User: What is the target?

Model: It is an anaphase-promoting complex subunit 5 domain-containing protein from unclassified Cyanobacteriota, possibly just one domain of it. The binder is a nanobody. All structures and binding changes here are a model's predictions, not observations.

User: Here are the sequences.

Target: MGKFQTANDCLQQSLSTARRIGYRKTEATALSYAALTHQFIGNQQIAIENLRECLVIATEIQDYNIEYLALDCLGCIYTSQGNYHLAIECIRQSLEVTRQNNLLQKEFYILGNLGATYVRIKDYDSATNTLKQML

Starting nanobody: DVQLQESGGGLVQAGGSLRLSCAASGSIFSINEIGWWRQAPGKEREFVARIFGFISKELADSVKGRFTISIDSAENTLALQMNRLKPEDTAVYYCFASDSGDYWGQGTQVTVSS

Predicted complex (target, then binder):
């Protein structure tokens, strides 16, 4: 855990600085990296909290790249928790962000993720409709 | 275990605006469901708005287009922006959180005069 503590310390310093100077994009980015770090070692609740704050900031500043990333990461955590309905809602919102901003390659990845989640809940009609959009 | 404190209520003329805030003990980002309910005199408490999982926002039909629910990340608060207020909006407004149990604030009075 030495590498985690060092990485977490660096990310907390970056977050503290960004908050002090009001640099909102850096703040959101630091939160997203902090969430990935915590997710890696199984701290899912802390990761969720970081991503929720990241998402709020990204929405405020209209940073669509950070917004879909936060939604996608939340979706992955909810999927791993078996909270599939929240996961689907996160992924569907991520898809909407990418479509409204013409992020075509991101859309393909997100559609695959959504289809896979529908398969996990055995909603094969929704899964089929979703995966057909990738063709 | 969650303590909630509302602020921002008051008296306002019809057509006016108010902004309610709700402070939570601890990080608001740890709360799965947070929102607003209201109770007019002689009526049952009714749903106004909520944020679920920081993903879904839901507003009662009676307030759609007039009220906005949001999180103020800098203040660590839940906000309810109430625009184009009507006398029918007069009520005690309660902040609500669902976590390991249901938690309610003390309520803040909103009075909309004609």
């Amino acid at each position: 855990m030495g590498k985690f503590q060092t990485a977490n310390d660096c990310l907390q310093q970056s977050l503290s600085t960004a908050r002090r100077i009001g640099y909102r994009k850096t703040e959101a980015t630091a939160l997203s990296y902090a969430a990935l770090t915590h997710q890696f070692i199984g701290n899912q609740q802390i990761a969720i909290e970081n991503l929720r704050e990241c998402l709020v900031i990204a929405t405020e500043i209209q940073d669509y790249n950070i917004e879909y990333l936060a939604l996608d990461c939340l979706g992955c955590i909810y999927t791993s928790q078996g909270n599939y309905h929240l996961a689907i809602e996160c992924i569907r919102q991520s898809l909407e962000v990418t479509r409204q901003n013409n992020l075509l390659q991101k859309e393909f990845y997100i559609l695959g993720n959504l289809g896979a989640t529908y398969v996990r809940i055995k909603d094969y009609d929704s899964a089929t409709n979703t995966l057909k959009q990738m063709l | 275990d969650v303590q909630l404190q509302e602020s921002g209520g008051g008296l306002v003329q019809a057509g006016g605006s108010l902004r309610l805030s709700c402070a939570a003990s601890g990080s608001i980002f740890s709360i799965n469901e947070i929102g607003w309910w209201r109770q007019a005199p002689g009526k049952e408490r009714e749903f106004v708005a909520r944020i679920f999982g920081f993903i879904s926002k839901e507003l009662a039909d009676s307030v759609k287009g007039r009220f906005t629910i949001s999180i103020d990340s800098a203040e660590n608060t839940l906000a309810l922006q109430m625009n184009r207020l009507k006398p029918e909006d007069t009520a005690v407004y309660y902040c609500f959180a669902s976590d390991s149990g249901d938690y309610w604030g003390q309520g803040t009075q909103v009075t909309v005069s004609s």

Where is the site?

Model: It lies on helices. Numbering each chain sequentially, without an antibody scheme, the nanobody's CDR1 meets the target's Glu49, Arg52, Glu53 and Val56. CDR2 meets Arg52, Leu86, Glu89, Cys90 and Gln93, and the framework reaches Val56 and Arg24. The best design so far serves as the template for each replacement.

User: What do S30N in CDR1 and F54V in CDR2 do?

Model: Predicted affinity falls sharply. The binder's Ser30 rests against the target's Glu49, and its Phe54 against Arg52, but the variant cannot be placed reliably. Valine may be too small to replace the ring, though either replacement could be responsible.

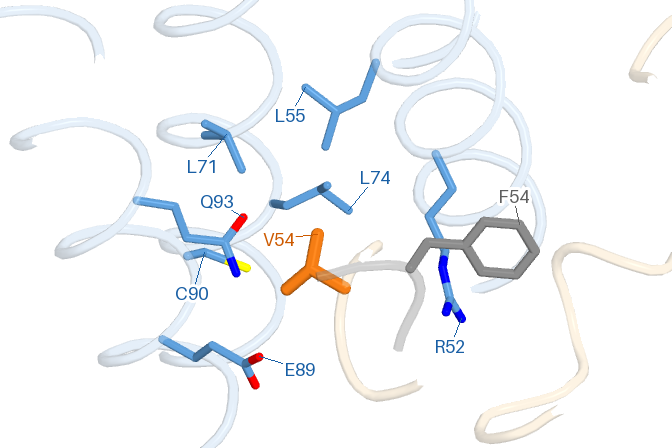
F54V beside target residues including Arg52, Leu55 and Leu71, with the old side chain gray, the new one orange and the target's residues blue. These views use one predicted model apiece and draw its polar contacts as dashes; a bond that most other predictions lack is treated as absent in the text.

User: And N32D with I34L, in CDR1?

Model: This design is predicted to bind better and becomes the template. The binder's Asn32 hydrogen-bonds to the target's Arg52, whereas the negatively charged Asp32 forms a salt bridge with it. That probably explains the gain, although I34L, which has no lasting target contact before or after, is not tested separately.

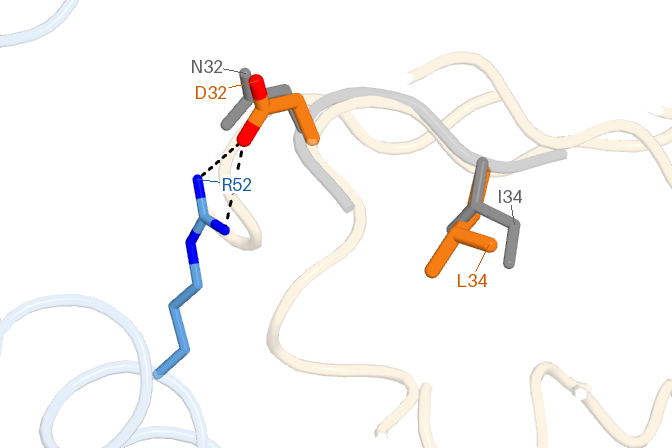
N32D and I34L with the target's Arg52.

User: What about F29W and I31H, also in CDR1?

Model: Predicted affinity is about level, so the template stays. Like Phe29, the binder's Trp29 lies against the target's Glu49, Arg52, Glu53 and Val56, with a backbone hydrogen bond to Arg52. Either ring appears to cover this patch. His31 only grazes Arg52, as isoleucine does, and the binder's Phe54 loses a contact the template makes with Val56.

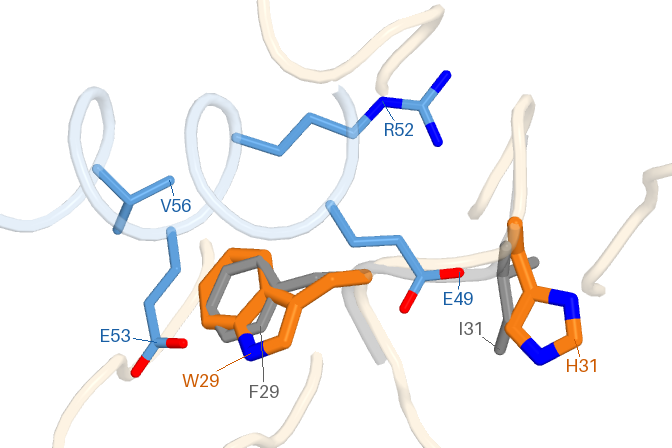
F29W and I31H with the target's Glu49, Arg52, Glu53 and Val56.

User: How do F54D and S56T fare in CDR2?

Model: The design is far inferior by the score. In the template, Phe54 covers the target's Arg52 and Val56, while Ser56 skims Glu89 and Gln93. The variant has no dependable pose. Aspartate might seem a good partner for arginine, but it probably cannot replace the ring's broad nonpolar surface.

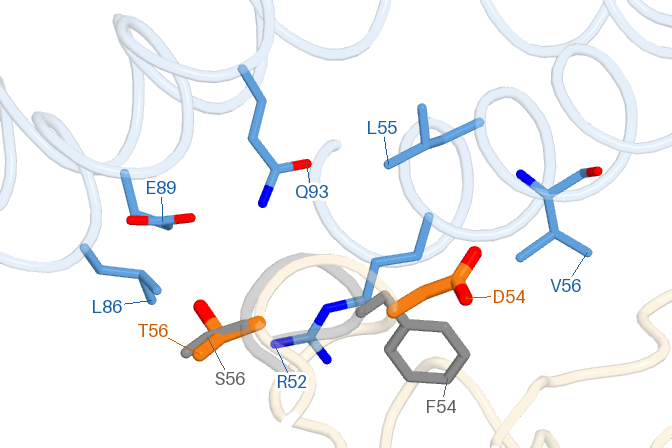
F54D and S56T laid onto the earlier pose, near target residues including Arg52, Val56 and Glu89.

User: And I55D with S56N?

Model: The modelled interface deteriorates greatly, and the nanobody docks differently. The template's Ile55 nestles against the target's Leu86, Glu89 and Cys90, its backbone hydrogen-bonding to Gln93. Asp55 instead meets the target's Cys73, close to the like-charged Asp72, while Asn56 trades slight contact with Glu89 and Gln93 for slight contact with Leu69. A negative charge plausibly suits the original, partly nonpolar and partly acidic patch poorly.

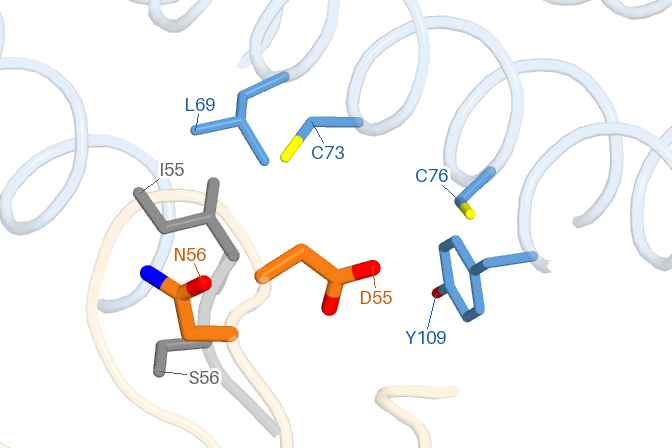
I55D and S56N near the target's Leu69, Cys73, Cys76 and Tyr109, with the old binder laid onto the new pose.

User: What does I31F do alone?

Model: Predicted binding is essentially unchanged, and the template stands. The binder's Ile31 hardly reaches the target's Arg52, whereas Phe31 makes a backbone hydrogen bond to it. Meanwhile the binder's Phe54 loses Val56, so the two effects may cancel.

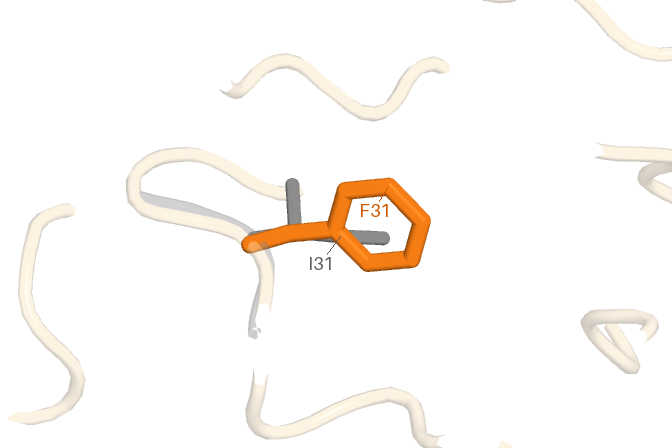
I31F, with no target residue close enough to draw.

User: What if S30N is paired with I55D?

Model: The pair is predicted to impair binding, and the pose shifts. The binder's position 30 leaves the target's Glu49 and only brushes Tyr33, Ala34 and Thr37. Position 55 exchanges its snug contacts and hydrogen bond for glancing contact with the target's Cys73 and Cys76. Both designs containing Asp55 move, which casts suspicion on it without isolating it.

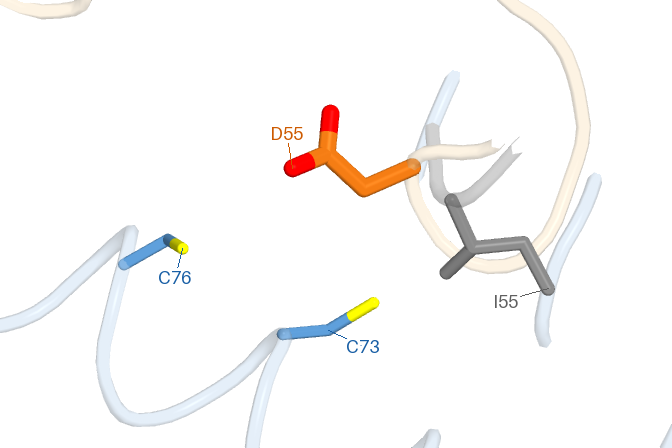
I55D near the target's Cys73 and Cys76, with the old binder laid onto the new pose.

User: And I55Y by itself?

Model: It is predicted to bind worse. The binder's Tyr55 contacts the target's Leu71, Glu89, Cys90 and Gln93 and hydrogen-bonds to Glu89. However, it lacks isoleucine's contact with Leu86 and the backbone bond to Gln93, and the framework's Ser73 loses touch with the target's Val56. The bulkier ring may disturb how the loop sits.

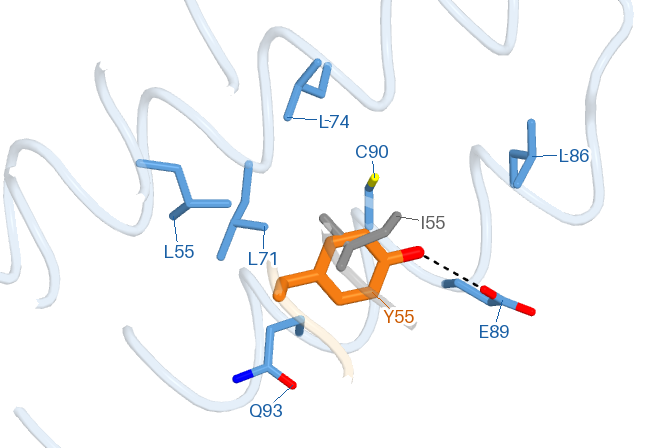
I55Y among target residues including Leu71, Leu86, Glu89, Cys90 and Gln93.

User: What about I31L in CDR1 with D99N in CDR3?

Model: Predicted affinity rises, making this the template. The contacts do not explain why. The binder's Leu31 grazes the target's Arg52 just as isoleucine does, position 99 has no persistent contact either way, and Ile55 loses the target's Leu86. Neither replacement can be credited alone.

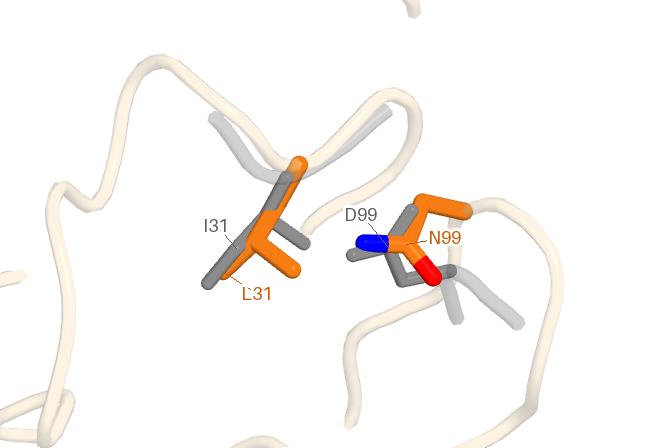
I31L and D99N, with no target residue close enough to draw.

User: How does F52I in CDR2 compare?

Model: It is about equal by the score and is not kept. The binder's Phe52 leans on the target's Leu86, which the smaller isoleucine scarcely reaches. A new backbone hydrogen bond from the binder's Gly53 to the target's Tyr78 may compensate.

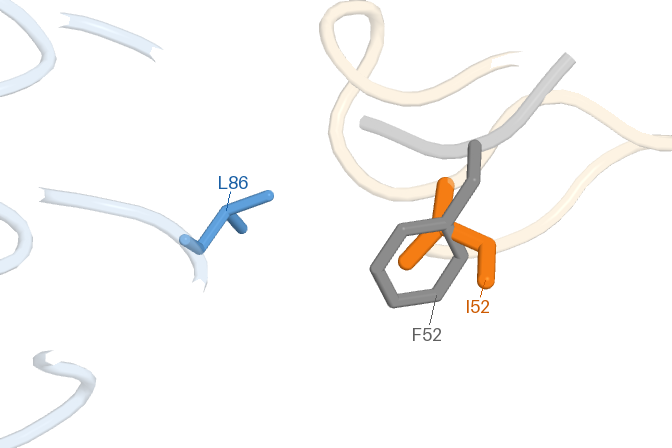
F52I with the target's Leu86.

User: And F29E with F54L?

Model: This design is predicted to bind far worse, and its placement is uncertain. It removes both rings that lie against the target's Arg52. Glutamate at the binder's position 29 would also face the target's Glu49 and Glu53, probably causing repulsion, while leucine at 54 is nonpolar but lacks a flat aromatic face.

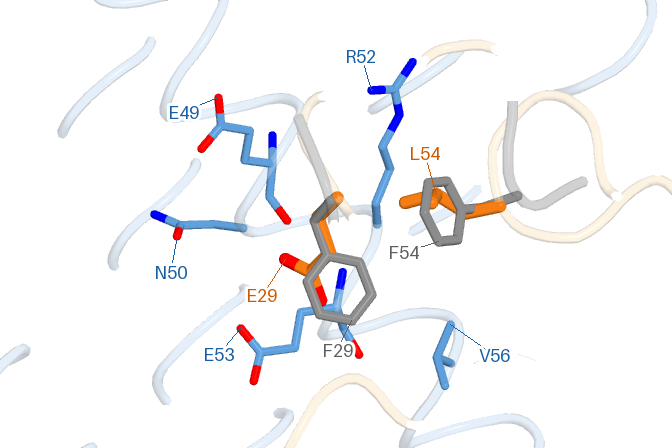
F29E and F54L laid onto the earlier pose, near target residues including Glu49, Arg52, Glu53 and Val56.

User: What do S27V in CDR1 and F52Y do?

Model: The modelled interface deteriorates, so both are dropped. The binder's position 27 makes no stable target contact with either side chain. Tyr52 retains phenylalanine's contact with the target's Leu86, and the binder's Ile55 regains that leucine, so the contacts leave the decline unexplained.

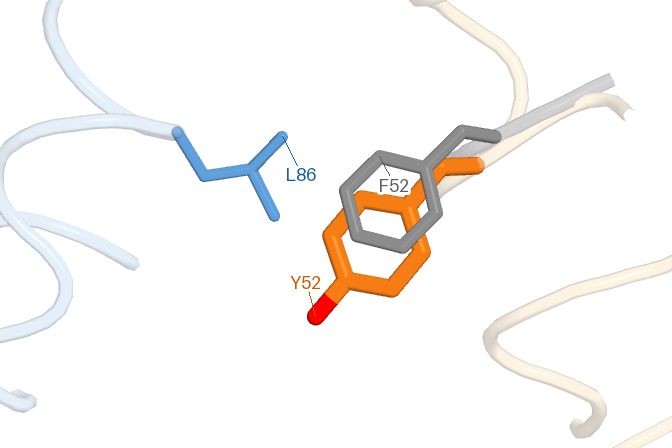
F52Y with the target's Leu86.

User: And G53F in CDR2?

Model: It is predicted to improve binding and joins the template. The binder's Gly53, with no side chain, only skims the target's Arg52. Phe53 settles against the target's Leu86, taking over from the binder's Phe52. A ring at 53 is presumably better placed to cover this hydrophobic side chain.

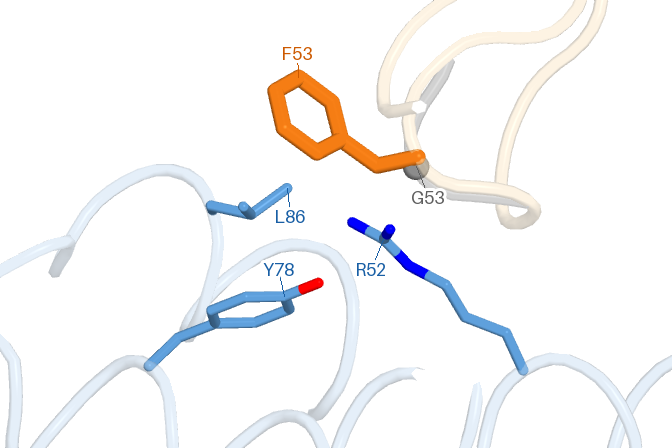
G53F with the target's Arg52, Tyr78 and Leu86.

User: What does S56K do?

Model: Predicted affinity holds about steady, and the serine stays. Neither serine nor lysine at this CDR2 position keeps a contact with the target, so the added positive charge apparently finds no partner.

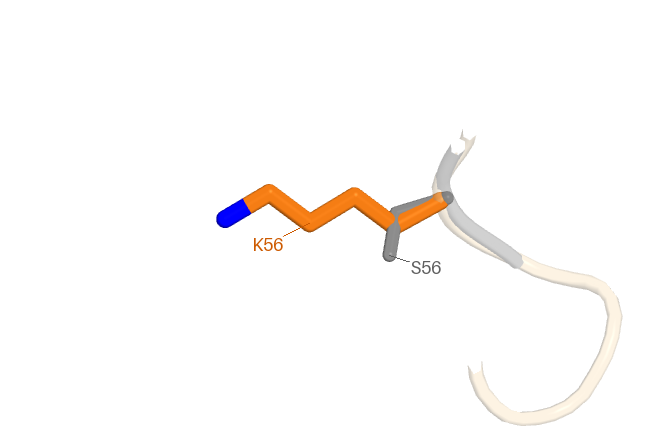
S56K, with no target residue close enough to draw.

User: And L31T?

Model: It is inferior to the template by the score. Leucine and threonine at the binder's position 31 both make only marginal contact with the target's Arg52, so the contacts offer no explanation. The small, polar, branched threonine might alter the shape of CDR1.

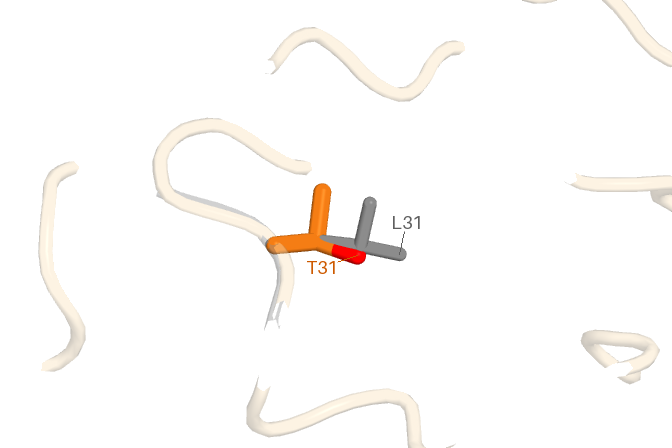
L31T, with no target residue close enough to draw.

User: Which design is best overall?

Model: The one carrying I31L, N32D, I34L, G53F and D99N. It is predicted to bind far better than the starting nanobody, and its interface is modelled with confidence.

Its sequence: DVQLQESGGGLVQAGGSLRLSCAASGSIFSLDELGWWRQAPGKEREFVARIFFFISKELADSVKGRFTISIDSAENTLALQMNRLKPEDTAVYYCFASNSGDYWGQGTQVTVSS

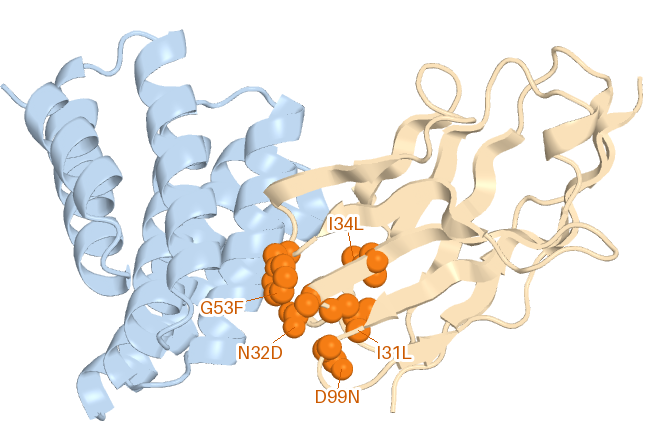
The whole final complex, with the target pale blue, the binder pale orange and side chains that differ from the start as orange spheres.

User: What does this target want from a binder?

Model: The predictions favor surrounding the target's Arg52 with an aspartate at binder position 32 and aromatic rings at 29 and 54, which also cover Val56. They favor phenylalanine at 53 for the target's Leu86, and isoleucine at 55 against Glu89 and Cys90, with its backbone bonded to Gln93. At the edges, the binder's Ser30, Ile71 and Ser73 meet the target's Glu49, Val56 and Arg24, respectively. At binder position 31, leucine is preferred to threonine.

The predictions argue against tyrosine at 55, acidic side chains at 29 or 55, and giving up Phe54, although the last two lessons rest on paired replacements. A new hydrogen bond alone is no assurance of better predicted binding, especially when an existing contact is lost.